Biochemist: The target is the sulfurtransferase DsrE from Pseudomonadota: MSLCFAILVTGQPYSDQSSQTALDFCKAIIERHHTIYRVFFFNDGVHCANRLITPPQDETSISKQWLTLQGSHNLDMVVCVSSALRRGIIDQKEAERYNLDSHNMSQGFSIGGLGQWVDACINADRIIRFGS

The starting binder is a nanobody, numbered sequentially along its chain: QVQLQESGGGLVQAGGSLRLSCAASGSDIRNYLVGWYRQAPGKQREFVAISWLGVIEYAGSVKGRFTISRDNAKNTVYLQMNSLEPEDTAVYYCNVIDPDNLYWGQGTQVTVSA

This is the structural model for those sequences.
Amino acid sequence: MSLCFAILVTGQPYSDQSSQTALDFCKAIIERHHTIYRVFFFNDGVHCANRLITPPQDETSISKQWLTLQGSHNLDMVVCVSSALRRGIIDQKEAERYNLDSHNMSQGFSIGGLGQWVDACINADRIIRFGS
Amino acid sequence: QVQLQESGGGLVQAGGSLRLSCAASGSDIRNYLVGWYRQAPGKQREFVAISWLGVIEYAGSVKGRFTISRDNAKNTVYLQMNSLEPEDTAVYYCNVIDPDNLYWGQGTQVTVSA
């Protein structure tokens, strides 16, 4: 039976295992022929979209892992606008709007609001949260 | 299991105010996403307001006129609706999303007369 999932990521990458667990879970359910309606990054989870975080050489970048998964399976990956702006996670559009000279959000992620999380919850068969 | 009961709807003249309440039972909802949606006859249900962990968002059509709030001691969510317009006429629903489930109330009718 194929199920559709709404995935919430709230944990800060590199500070605990929740974002890596979310990645592993997403890979596993896709391998089992399930679908992902949306992955929503909220609070500290928005740091997953920061392409500038450079982990030690024997760790793989969390943002690059999400991008690989997005590219392979066309995931809808949405970052909460309020959470992101408050934490300095900025895409090109928001950098221009706020007159900033740089931006750091990986291009496979998009900015959105809580309404897009609720939309995913309404349309998915399962809601799964990773993080506190 | 969360049960939700809306109240406070009714008939009001344009320019008036109403306060909707959504009382929750079965679980403490202070850390859950809560929201208000509305559905006018023949239209799709639309987003009105959402509150979660210090983040609050409003639909553009109600921003500045409507305010979502909580009273955690009463396990209740409110929607204060000011400067009501006939276009605000709809059934208003509250919802709550816990980590695993989405819950809806039964709805309360708001009718705004010219």

Where do they meet?

Structural biologist: On a largely hydrophobic target surface, with L114, W117, V118, C121 and I122 in helices and L8, F42 and R129 in strands. The nanobody covers it with its CDR loops and framework residues Y37 and W104. Nothing here is measured; structures and binding effects alike are computed.

Biochemist: In the binder's CDR3, I97 packs against target V118 and C121. Could I97Y give a tighter predicted hold?

Structural biologist: No, a looser one than the parent sequence, our best design so far. The model cannot place this variant reliably. A tyrosine ring may be too bulky against the helix.

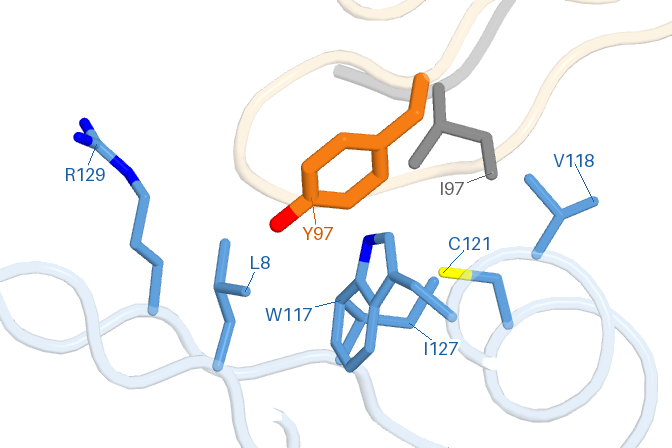
I97Y near target V118 and C121, with the old side chain gray, the new one orange and target residues blue. In every panel, a dashed line is a polar contact in that particular model; the text goes by what most predictions agree on, which may be fewer bonds.

Biochemist: W52, in CDR2, contacts target L8, F42, L114 and W117. Does W52N sacrifice predicted binding strength?

Structural biologist: Yes, a great deal, and no dependable pose emerges. Small, polar asparagine probably leaves that hydrophobic pocket unfilled.

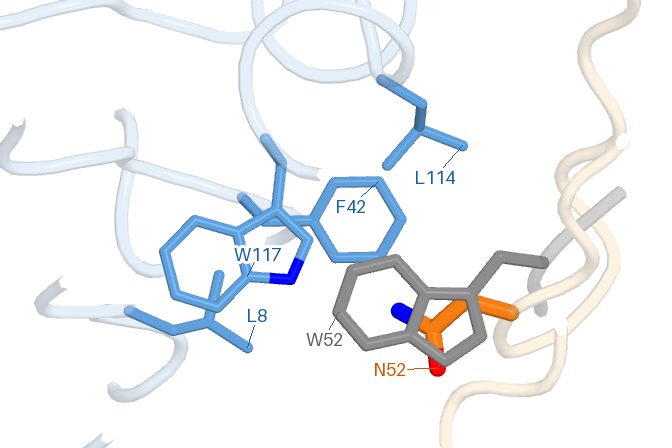
W52N with target L8, F42, L114 and W117.

Biochemist: W52N/E57T pairs that mutation with another in CDR2, where E57 lies against target G113 and L114 and hydrogen-bonds to the L114 backbone. Does predicted binding go down?

Structural biologist: Yes, far down, with the placement uncertain. W52N does that alone, so I can't separate out the threonine's effect.

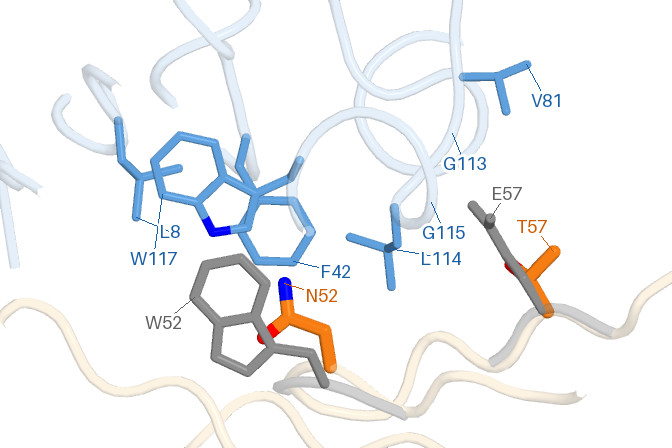
W52N/E57T laid onto the parent's pose, with target F42, G113 and L114.

Biochemist: Assume E57K alone replaces that hydrogen-bonding glutamate. Is binding predicted to drop?

Structural biologist: Yes, it drops, and the pose is unresolved. A carboxylate can accept a hydrogen bond from a backbone NH and lysine's side chain cannot, which may explain it.

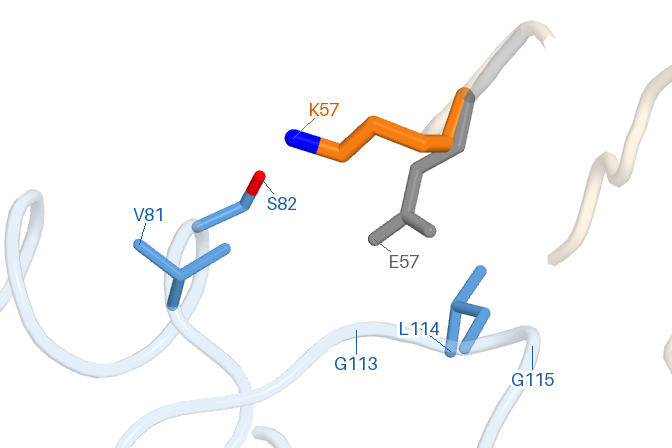
E57K laid onto the parent's pose, near target G113, L114 and G115.

Biochemist: W52F changes the tryptophan in the target's L8, F42, L114 and W117 pocket. Is it a stronger or weaker predicted binder than the parent?

Structural biologist: Stronger, so it becomes the parent sequence. F52 keeps target L8, F42 and L114 but gives up W117. The backbone of binder L53 gains a hydrogen bond to target N43, while binder V55 and P99 lose their packing on target S82 and R129, respectively. The smaller ring may fill the pocket while letting the loop settle differently.

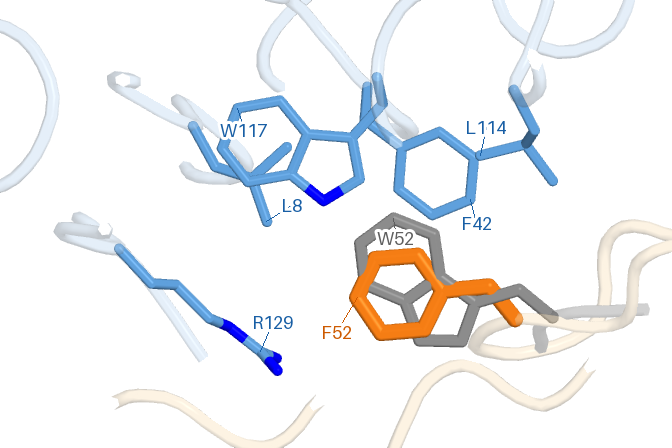
W52F among target L8, F42, L114 and W117.

Biochemist: Back to binder I97, on target V118 and C121. Does I97F hurt or help predicted binding?

Structural biologist: It hurts badly, leaving no trustworthy pose. Both aromatics tried here lose ground, which suggests that hydrophobicity is not enough and the space suits a compact aliphatic side chain.

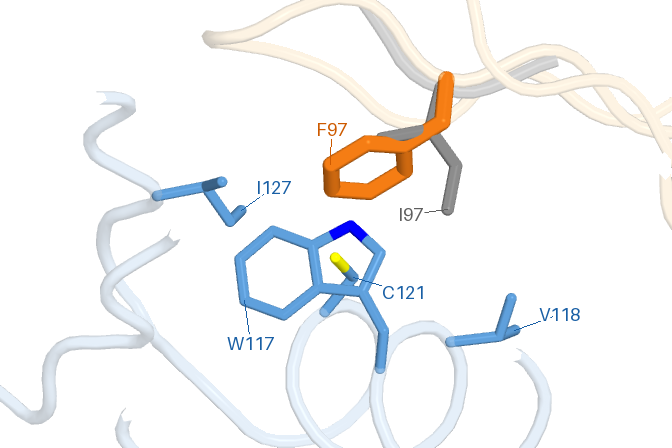
I97F beside target W117, V118 and C121.

Biochemist: L33 in CDR1 rests on target V118, and L102 in CDR3 now rests on C121 and I122. Could L33S/L102N tighten the modelled hold?

Structural biologist: No, it is much looser, and the model finds no clear arrangement. Both mutations put polar groups against a hydrophobic helix face, a likely cost, though neither can be blamed individually.

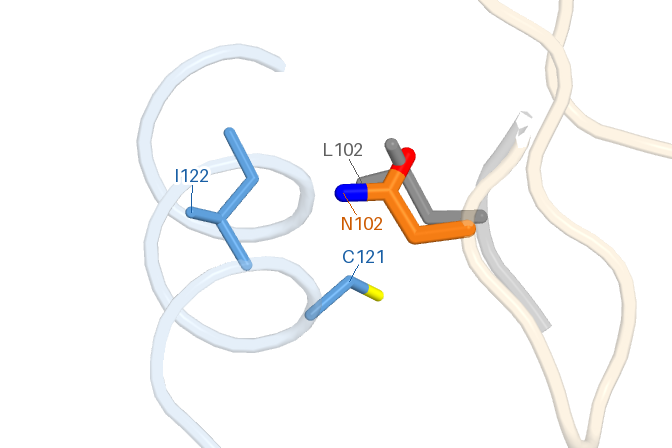
L102N, from the L33S/L102N design, with target C121 and I122.

Biochemist: Binder F52 sits against target L8, F42 and L114. Does F52L sacrifice computed strength?

Structural biologist: Yes, heavily, and the binder's position becomes uncertain. Leucine is hydrophobic too, so the pocket seems to need the breadth of a flat aromatic ring.

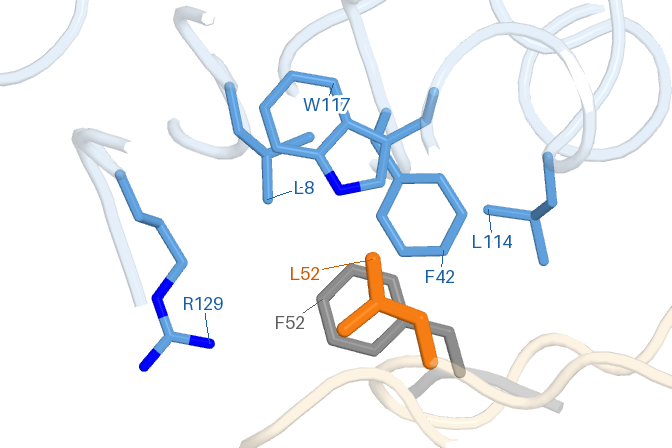
F52L with target L8, F42 and L114.

Biochemist: In CDR2, I50 touches target L114, and V55 touches F42 and L114. After I50F/V55M, does predicted binding fall?

Structural biologist: Yes, steeply, with no reliable complex. Both replacements are larger and may crowd target L114, but either one could be responsible.

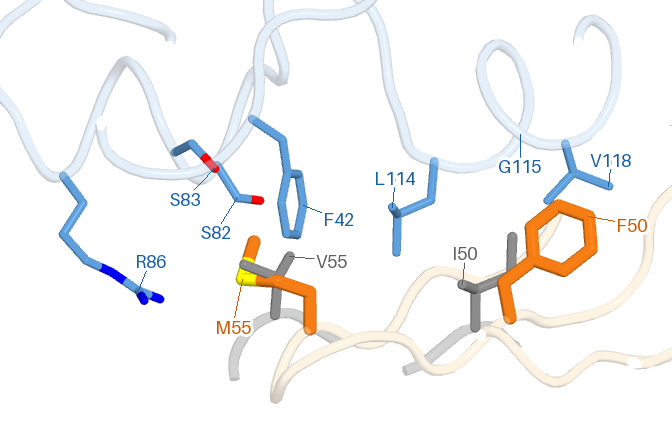
I50F/V55M around target F42 and L114.

Biochemist: Suppose F52D replaces the ring on target L8, F42 and L114. Is binding expected to drop?

Structural biologist: Yes, sharply, and the model settles on no pose. Aspartate removes the ring and would bury a charge among nonpolar side chains, which is probably costly.

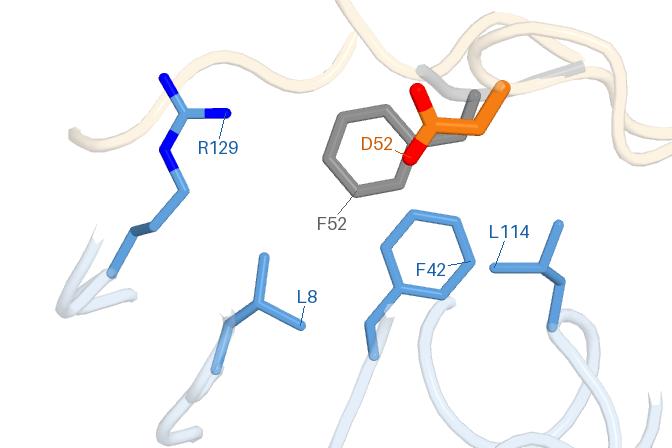
F52D facing target L8, F42, L114 and R129.

Biochemist: L33I swaps the binder leucine on target V118 for its isomer. Is that a stronger or weaker predicted binder?

Structural biologist: A much weaker one, without a convincing pose. Isoleucine branches closer to the backbone, which might disturb the fit, but the contacts don't explain so large a loss.

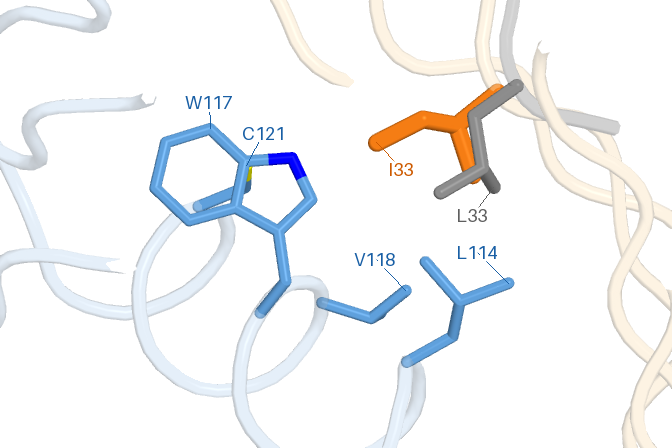
L33I near target L114, W117 and V118.

Biochemist: L53, in CDR2, packs against target F42, and its backbone hydrogen-bonds to N43. Does L53I hurt or help in the prediction?

Structural biologist: It hurts greatly, and the docking is unclear. Branching next to the backbone could distort this turn of the loop, so shape may matter even when size is unchanged.

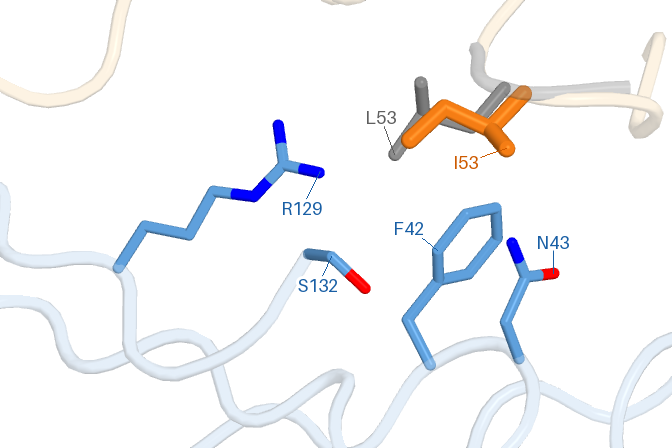
L53I beside target F42 and N43.

Biochemist: D100, in CDR3, only grazes target I127. Could D100T give a tighter predicted hold?

Structural biologist: Yes, much tighter, and this becomes the parent sequence. T100 also just brushes target I127, and binder L53 loses its hydrogen bond to target N43, so the contacts don't account for the gain. Removing a charge near a hydrophobic surface, or changing the loop's preferred shape, might contribute.

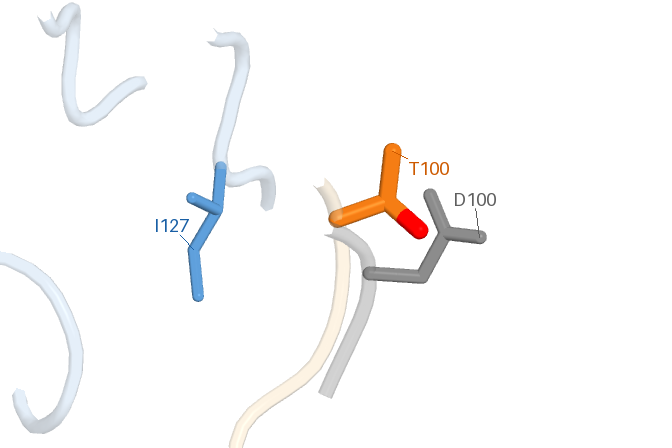
D100T next to target I127.

Biochemist: N31 in CDR1 has slight contact with target R129, and P99 in CDR3 skims I127, I128 and R129. Does N31G/P99R sacrifice predicted strength?

Structural biologist: No, strength improves, and both mutations join the parent sequence. The G31 backbone hydrogen-bonds to target R129. R99 packs against that same arginine and hydrogen-bonds to the backbone of target G131. Binder F52 now reaches R129 too, and L53 regains its bond to target N43. These additions may outweigh having two positive charges close together, though neither mutation can take the credit alone.

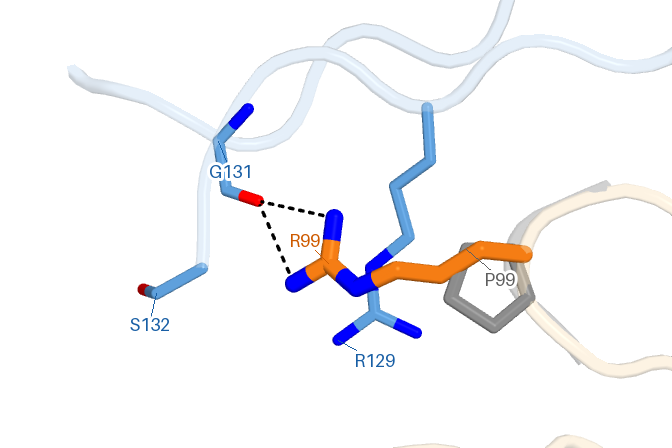
P99R, from the N31G/P99R design, with target R129, G131 and S132.

Biochemist: Binder F52 now contacts target L8, F42, L114 and R129. With F52W, does predicted binding go down?

Structural biologist: Yes, it goes down. Tryptophan recovers target W117, and binder V55 again touches target S82. But position 52 loses R129, and the backbone hydrogen bonds from binder G31 and L53 disappear. The larger ring may shift the loops away from the site's polar edge. Phenylalanine comes out ahead in both backgrounds.

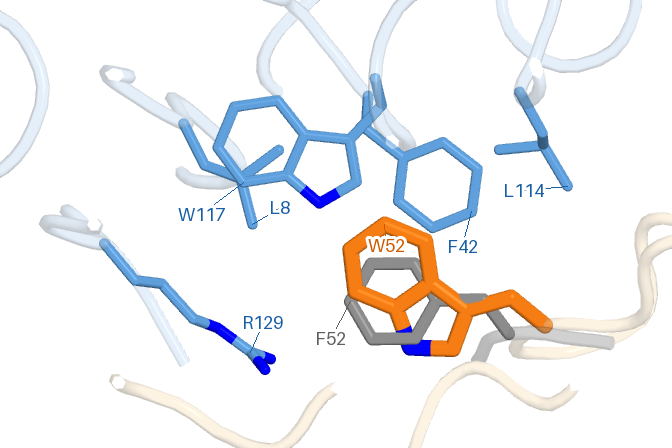
F52W among target L8, F42, L114, W117 and R129.

Biochemist: Which design is best overall?

Structural biologist: The one carrying N31G/W52F/P99R/D100T, which has a confidently modelled interface and far stronger predicted binding than the start: QVQLQESGGGLVQAGGSLRLSCAASGSDIRGYLVGWYRQAPGKQREFVAISFLGVIEYAGSVKGRFTISRDNAKNTVYLQMNSLEPEDTAVYYCNVIDRTNLYWGQGTQVTVSA

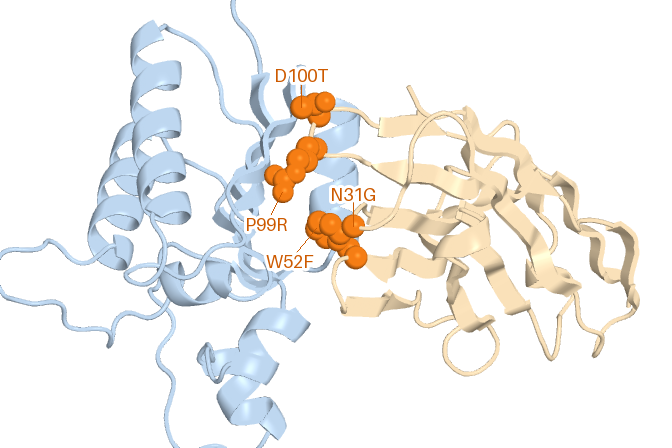
The final complex, with the target pale blue, the binder pale orange and side chains that differ from the start as orange spheres.

Biochemist: So what does this target want from a binder?

Structural biologist: The predictions favor a closely fitted hydrophobic core. Binder position 52 needs an aromatic ring against target L8, F42 and L114, preferably phenylalanine, with L53, I50 and V55 packed around it. Along the target's V118, C121 and I122 helix, they favor keeping binder L33, I97 and L102, flanked by Y37 and W104, which are never varied.

At the edges, they favor glutamate at binder position 57 for the target's L114 backbone, threonine over aspartate at 100, and G31 together with R99 near target R129 and G131.

They disfavor leucine, asparagine or aspartate at 52, aromatics at 97, lysine at 57, and even isoleucine for leucine at 33 or 53. Making 33 and 102 polar together, or enlarging 50 and 55 together, is also best avoided.